User: How can a small helical protein grip the exposed face of a β-sheet, where greasy side chains lie among polar and charged ones? My target is the iron-sulfur cluster assembly protein CyaY from Moritella, and the binder is an 85-residue minibinder.

Target: MTDSEFHQQVDELLISFEEIIDDSDVELDYENSNSILTLYCRDGSQIILNKQTPLHQIWVATKTNGHHFELIHDVWVDNRTQQVLSAVLTDAVKNQGGENVSF

Starting binder: DSRKEFEKVIKLLEKLREEFKDNPEVFEQLEKIIRLLREFAASEDGEERRSLKYEIIPLLAGLMDVVDPEYDKVFKAVFSVLLSN

Computed backbone of the complex, before any changes:
Amino acid sequence: MTDSEFHQQVDELLISFEEIIDDSDVELDYENSNSILTLYCRDGSQIILNKQTPLHQIWVATKTNGHHFELIHDVWVDNRTQQVLSAVLTDAVKNQGGENVSF
Amino acid sequence: DSRKEFEKVIKLLEKLREEFKDNPEVFEQLEKIIRLLREFAASEDGEERRSLKYEIIPLLAGLMDVVDPEYDKVFKAVFSVLLSN
């Protein structure tokens, strides 16, 4: 995967997460700046997703952990825990504010 | 008080730094993180705080990749304080 393909894949993914939030009734604000997506959770905390282009990874910081996701067979998987990005994000939003949104 | 929470995690990082005093790469990265966290805790400017947060998070994540997972709870404590502020 080239750096350009990585950027396109991640940018499309982050847009899809924003669209899911927009289509929901949950209290979850977000900001995308310089390819960093910040979620402002209901408990006043944040979740931050950013690109790590040299590694072709998405790094996600939650209130409880830092995750390193790699694209494996079209699924973003944490290289340490084998957790799936969509599930980690769904659980973190619920943990950090009680909002239910499925990414 | 958020200043107390920052002092707690900074002390945890200082202890961790001393465990790596014979590893200059890790030691120096921990010193950088500690300095940036002190700057973050002292700042009242939202843009400066946001910029510092974006600088600190990749450094923390990078150290988690190089140090033994037994130290993860220190990094998780830092994430908890940083992302709550």
């Amino acid at each position: 995967m080239t750096d350009s393909e990585f950027h396109q894949q991640v940018d499309e993914l982050l847009i899809s997460f924003e669209e899911i939030i927009d289509d929901s009734d949950v209290e979850l604000d977000y900001e995308n700046s310089n390819s960093i997506l910040t979620l402002y959770c209901r408990d006043g905390s944040q979740i931050i997703l950013n690109k790590q282009t040299p590694l072709h990874q998405i790094w996600v910081a939650t209130k409880t952990n830092g995750h390193h996701f790699e694209l494996i067979h079209d699924v973003w998987v944490d290289n340490r825990t084998q957790q799936v990005l969509s599930a980690v994000l769904t659980d973190a939003v619920k943990n950090q504010g009680g909002e239910n949104v499925s990414f | 008080d958020s200043r107390k929470e920052f002092e707690k995690v900074i002390k945890l990082l200082e202890k961790l730094r001393e465990e790596f005093k014979d590893n200059p790469e890790v030691f120096e990265q921990l010193e950088k993180i500690i300095r940036l966290l002190r700057e973050f805790a002292a700042s009242e400017d939202g843009e400066e705080r946001r910029s510092l947060k974006y600088e600190i998070i990749p450094l923390l994540a990078g150290l988690m990749d190089v140090v033994d997972p037994e130290y993860d709870k220190v990094f998780k404590a830092v994430f908890s304080v940083l992302l709550s502020n």

Expert: It has to cover the nonpolar patches while giving buried polar groups a partner. Helices 3 and 4 of the binder lie against the sheet and neighbouring loops, over target residues such as Ile48, Trp59 and Ala61. Every structure and binding outcome here is computed, with no measured affinity behind it. Each variant is compared with the working design, the best one so far.

User: Which direction does affinity move with A61N?

Expert: Downward, in the prediction. The binder's Ala61, in helix 3, rests on target Trp59, and its backbone hydrogen-bonds to target His68. With asparagine, the binder can no longer be placed reliably. A polar amide may be a poor partner for that aromatic surface. The starting binder remains the working design.

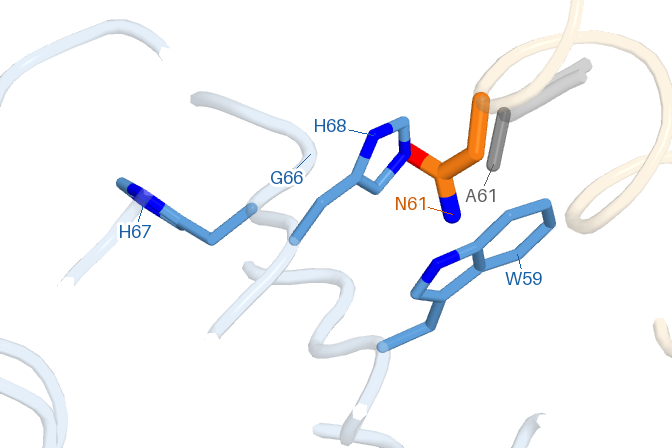
A61N near target Trp59, Gly66, His67 and His68, with the old side chain gray, the new one orange and target residues blue. Each close-up shows one of several predicted models, with close polar atoms joined by dashes; a bond that most other predictions lack is treated as absent in the text.

User: If S80G were made, would binding suffer?

Expert: No, predicted binding improves greatly. The binder's Ser80, in helix 4, makes a backbone-to-backbone hydrogen bond with target Lys63. Glycine keeps it, and binder Leu83 now also packs against target Gln46. Removing the side chain plausibly lets the helix settle closer to the target. S80G joins the working design.

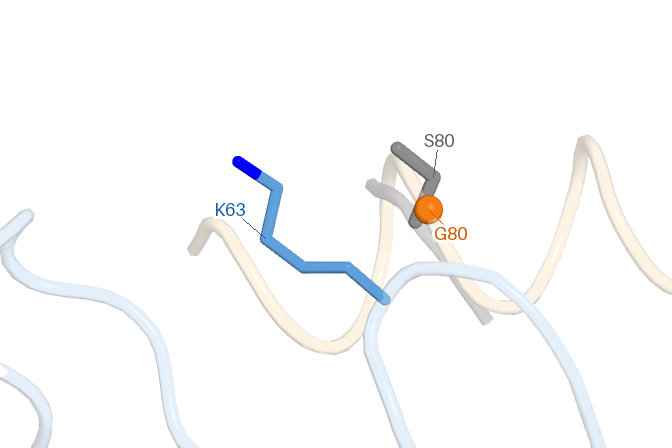
S80G beside target Lys63.

User: Tell me plainly whether E31N in the binder helps or harms.

Expert: Neither, according to the prediction. This position in helix 2 has no lasting contact with the target as glutamate or asparagine, which may be why losing the charge matters little. The replacement is not kept.

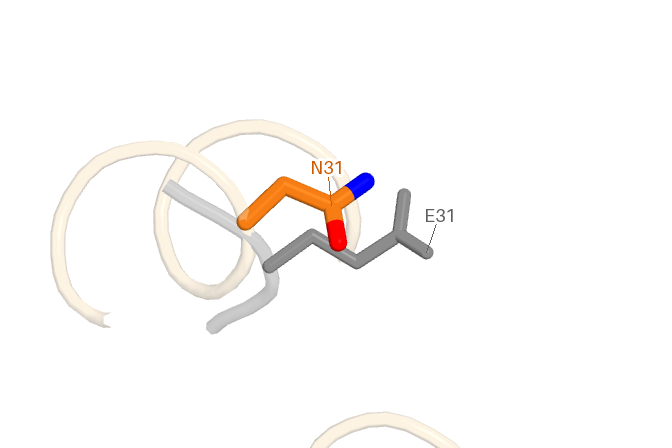
E31N, with no target residue close enough to draw.

User: Summarise the binding consequence of A61T together with M64N.

Expert: Greatly reduced binding is predicted. Both sit in helix 3. Threonine keeps alanine's contacts and adds packing on target Gly66 and His68. The binder's Met64 grazes target Asn65, Gly66, His68 and Arg80, whereas asparagine brushes only Arg80. Binder Lys76 also loses target Asn65, and binder Leu83 loses target Gln46. Two more polar side chains may unsettle this patch, but the blame cannot be divided between them. Both are dropped.

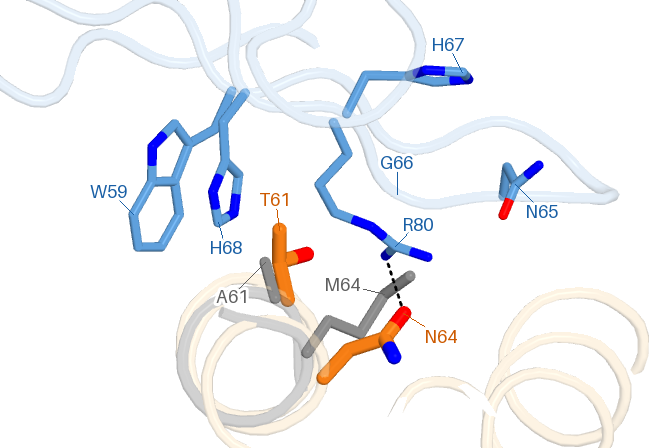
A61T and M64N among target Trp59, Asn65, Gly66, His67, His68 and Arg80.

User: Would the binder bind better or worse after K4E?

Expert: Neither; the prediction is similar. The binder's position 4, in helix 1, makes no persistent target contact before or after, so the reversed charge seems to go unnoticed. Lysine stays.

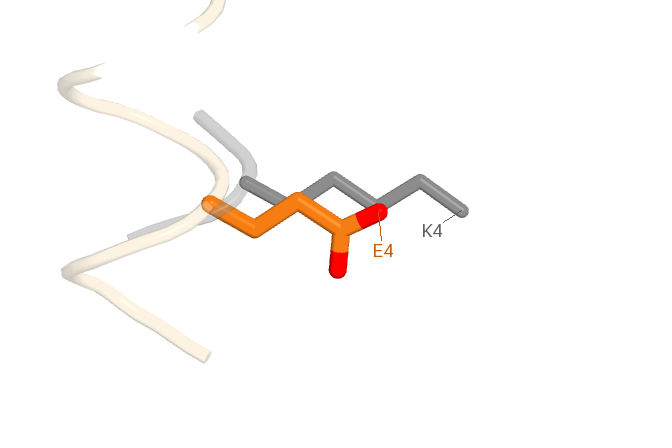
K4E, with no target residue near enough to show.

User: Which way does affinity move with K76R?

Expert: Predicted affinity stays about where it is. The binder's Lys76, in helix 4, lies against target Thr64 and Asn65, and arginine does the same. Either long, positive side chain appears able to cover this loop, and the working design keeps lysine.

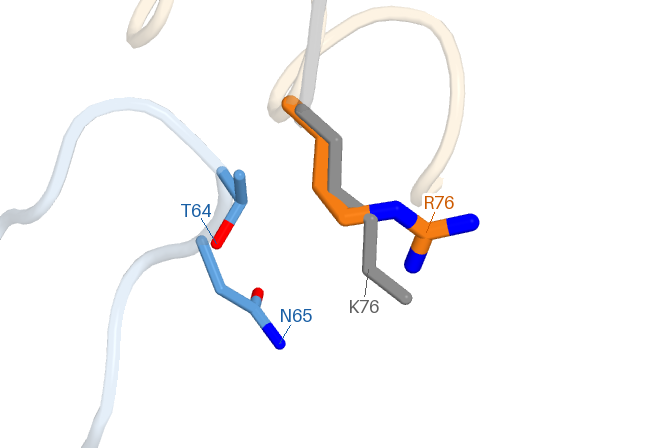
K76R beside target Thr64 and Asn65.

User: Would binding suffer if D72E and L83T were both made?

Expert: Yes, predicted binding suffers badly. In helix 4, the binder's Asp72 forms a salt bridge with target Arg80. Its Leu83 packs against target Gln46, Ile48, Thr62 and Lys63, with a backbone hydrogen bond to Gln46. The variant yields no trustworthy bound structure. Glutamate keeps the charge but lengthens the reach, while threonine offers less nonpolar surface than leucine. Either could be responsible, and neither is kept.

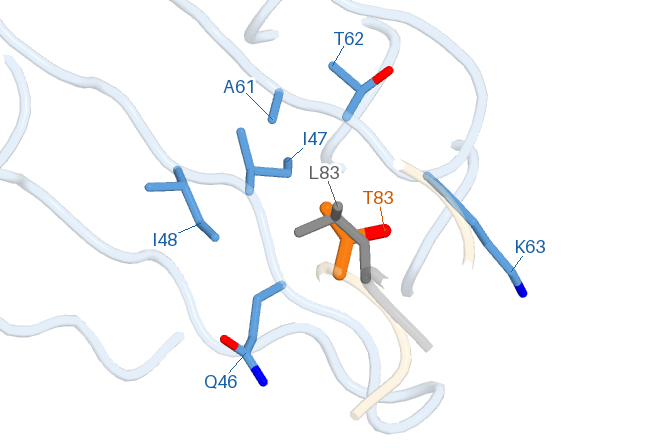
L83T among target Gln46, Ile47, Ile48, Ala61, Thr62 and Lys63.

User: Does L83I help or harm?

Expert: It harms predicted binding severely. Isoleucine retains all of leucine's contacts and even adds target Ala61, so the contacts do not explain the loss. Like threonine, it branches at the β-carbon, which may suit the helix end or the local fit less well. Leucine stays.

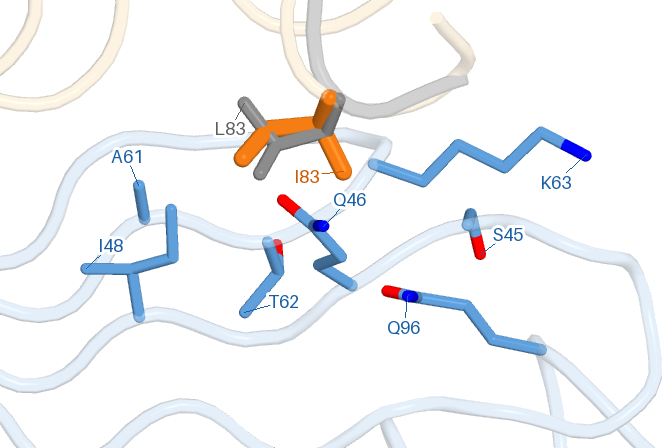
L83I among target Ser45, Gln46, Ile48, Ala61, Thr62, Lys63 and Gln96.

User: Sum up what F79N does to binding.

Expert: It reduces predicted binding. The binder's Phe79, in helix 4, covers target Ala61, Asn65 and Gly66. Asparagine trades that packing for a hydrogen bond to the backbone of Asn65. Binder Met64 gains packing on target Gly66, while binder Leu83 loses target Lys63. The new bond probably cannot repay the loss of a broad ring lying over small residues and backbone. Phenylalanine is retained.

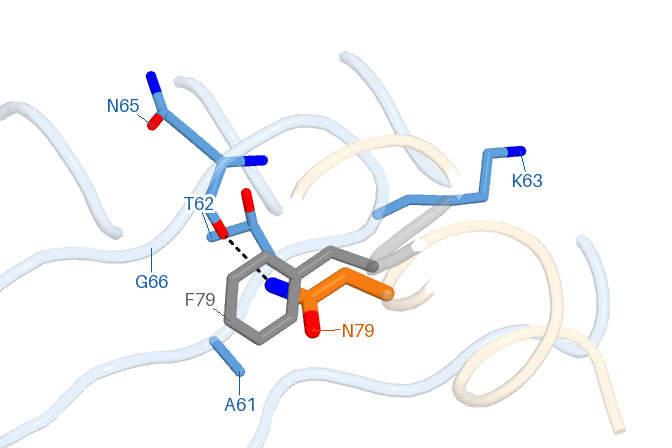
F79N near target Ala61, Thr62, Lys63, Asn65 and Gly66.

User: Is binding better or worse after M64L?

Expert: Much worse, as modelled. The binder's Met64 only skims target Asn65, Gly66, His68 and Arg80, yet with leucine no dependable binding arrangement emerges. Such light contacts hardly explain this. Methionine's flexible, unbranched chain may fit where branched ones do not, which would also agree with the variant containing M64N. Methionine stays.

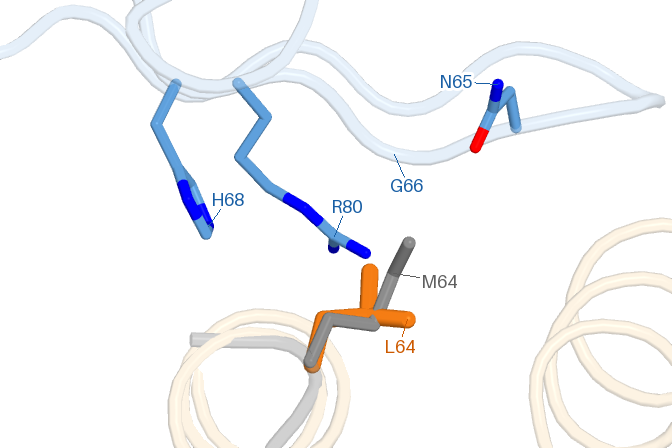
M64L near target Asn65, Gly66, His68 and Arg80.

User: Where does affinity go with L13A and P58N together?

Expert: Upward, by the prediction. The binder's position 13, in helix 1, has no stable target contact as leucine or alanine. Its Pro58, in helix 3, scarcely reaches target Asn50 and Trp59, whereas asparagine hydrogen-bonds to target Asn50 and Gln52. Binder Met64 also gains packing on target Arg80. An amide suits those polar neighbours, and removing proline may relax the helix, but neither replacement is tested alone, so the gain belongs to the pair. Both enter the working design.

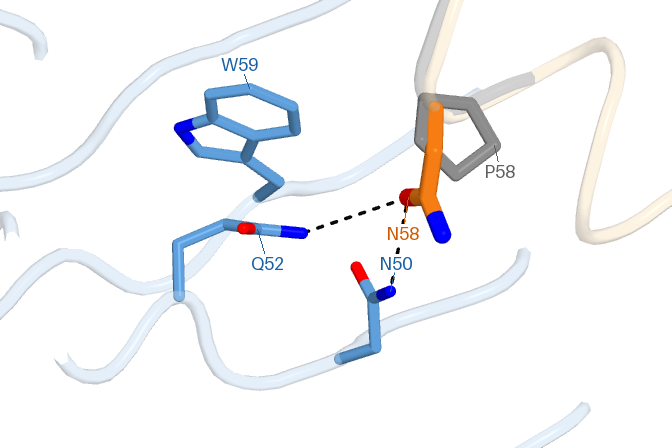
P58N near target Asn50, Gln52 and Trp59.

User: If N85Q were made, would binding suffer?

Expert: Yes, it is predicted to. The binder's terminal Asn85 has no regular target contact, and glutamine just grazes target Gln46. Meanwhile, binder Leu83 loses its packing on target Gln46 and Lys63. The longer side chain may disturb how this end of the binder sits, so asparagine remains.

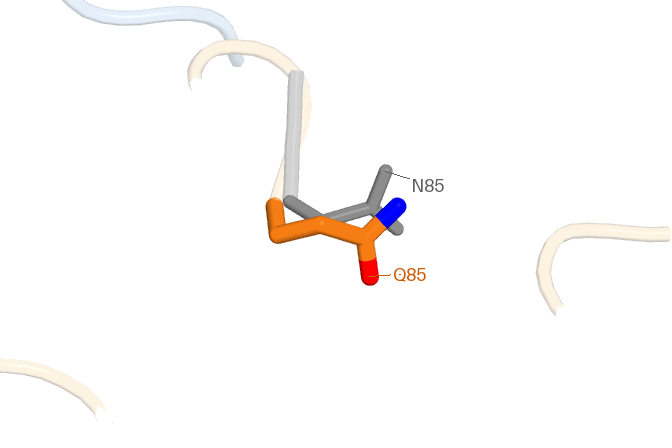
N85Q, with no target residue close enough to draw.

User: Tell me whether K53Q helps or harms.

Expert: It harms, in the prediction. The binder's Lys53, in helix 3, hydrogen-bonds to target Gln46 and packs against target Ile48, and glutamine does both too. Binder Arg50 gains a hydrogen bond to target Tyr40, but binder Leu83 again loses packing on target Gln46 and Lys63. That loss could matter, as could removing a positive charge facing an acidic protein. Lysine is kept.

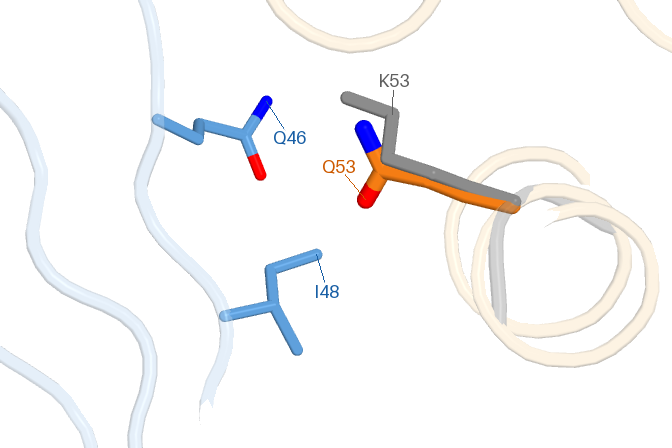
K53Q beside target Gln46 and Ile48.

User: What is the binding consequence of the binder's E31N in the present working design?

Expert: Predicted binding is essentially unaltered, as before. Neither side chain holds a contact with the target from helix 2, and glutamate stays.

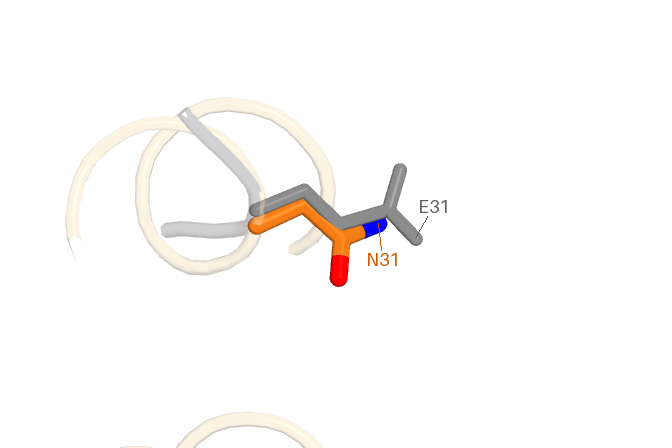
E31N, with no target residue near enough to show.

User: Would the binder bind better or worse after A61L?

Expert: Far better, as computed. In the working design, binder Ala61 packs on target Trp59 and His68. Leucine packs on Trp59 and target Gly66, keeping the backbone hydrogen bond to His68. Some contacts lapse: binder Asn58 with target Gln52, binder Met64's packing on target Arg80, and binder Leu83 with target Lys63. A larger nonpolar side chain probably fills the space beside Trp59 well enough to outweigh them. That fits the poorer results with polar asparagine and with the threonine-containing pair. A61L joins the working design.

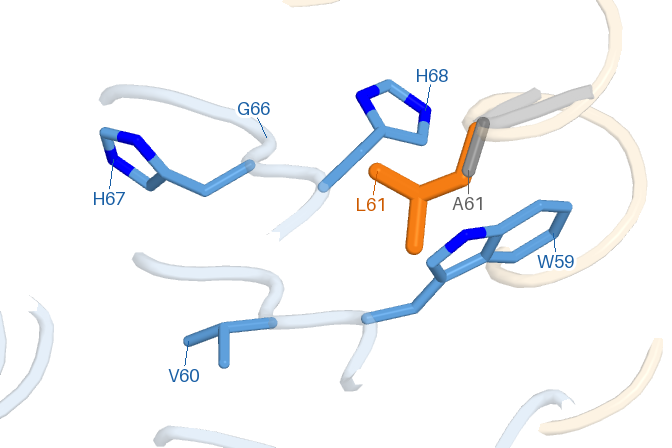
A61L among target Trp59, Val60, Gly66, His67 and His68.

User: Which direction does affinity move with D72R?

Expert: The predicted direction is downward. The salt bridge between binder Asp72 and target Arg80 gives way to two positive groups close together, which probably repel. Aspartate stays.

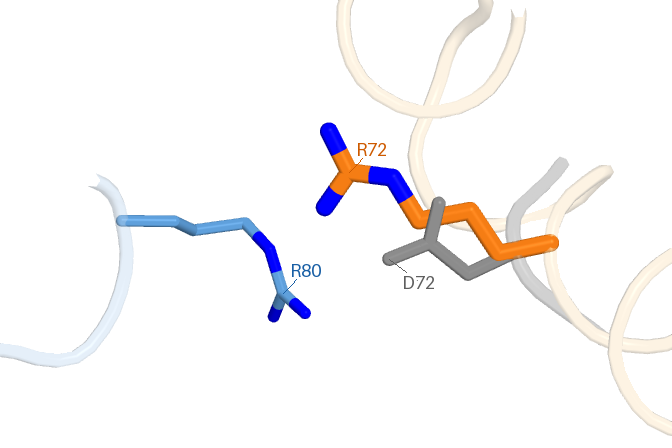
D72R beside target Arg80.

User: Which design is best overall, and what does this target want from a binder?

Expert: The best carries L13A, P58N, A61L and S80G. Its predicted binding is far better than the starting binder's, and its interface is modelled with confidence.

Final binder: DSRKEFEKVIKLAEKLREEFKDNPEVFEQLEKIIRLLREFAASEDGEERRSLKYEIINLLLGLMDVVDPEYDKVFKAVFGVLLSN

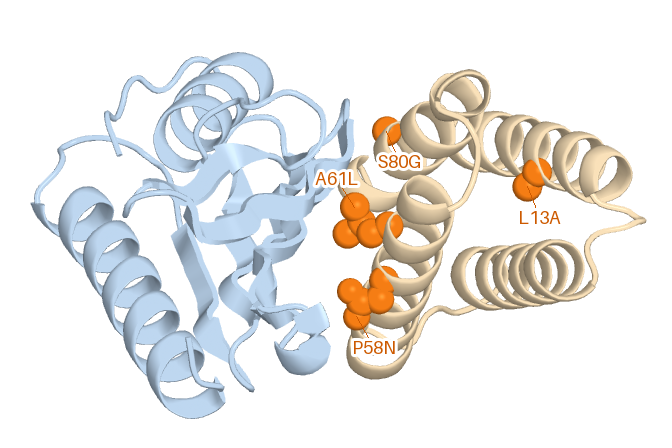
The final complex, with the target pale blue, the binder pale orange and side chains that differ from the start as orange spheres.

The predictions favor a nonpolar centre of carefully chosen shapes. On the binder, that means Leu61 against target Trp59 and Gly66, Phe79 over target Ala61, Asn65 and Gly66, and Leu83 against target Gln46, Ile48, Ala61 and Thr62. They also favor flexible methionine at binder position 64 and glycine at 80, where the backbone meets target Lys63. Binder Tyr54 and Ile57 cover target Ile48 too, though neither is varied.

Around that centre, they favor binder Asp72 opposite target Arg80, Lys53 by target Gln46, and either lysine or arginine at 76. Binder Asn58 pairs with target Asn50, though its benefit is seen only alongside L13A. The salt bridge from binder Arg50 to target Glu31 is present in both the starting and final designs.

The predictions disfavor small polar side chains at binder positions 61 and 79, β-branching at 83, a positive charge at 72 and a longer amide at 85. Even swaps that look conservative, such as M64L and L83I, can be costly, while the replacements tried at binder positions 4 and 31, away from the interface, change little.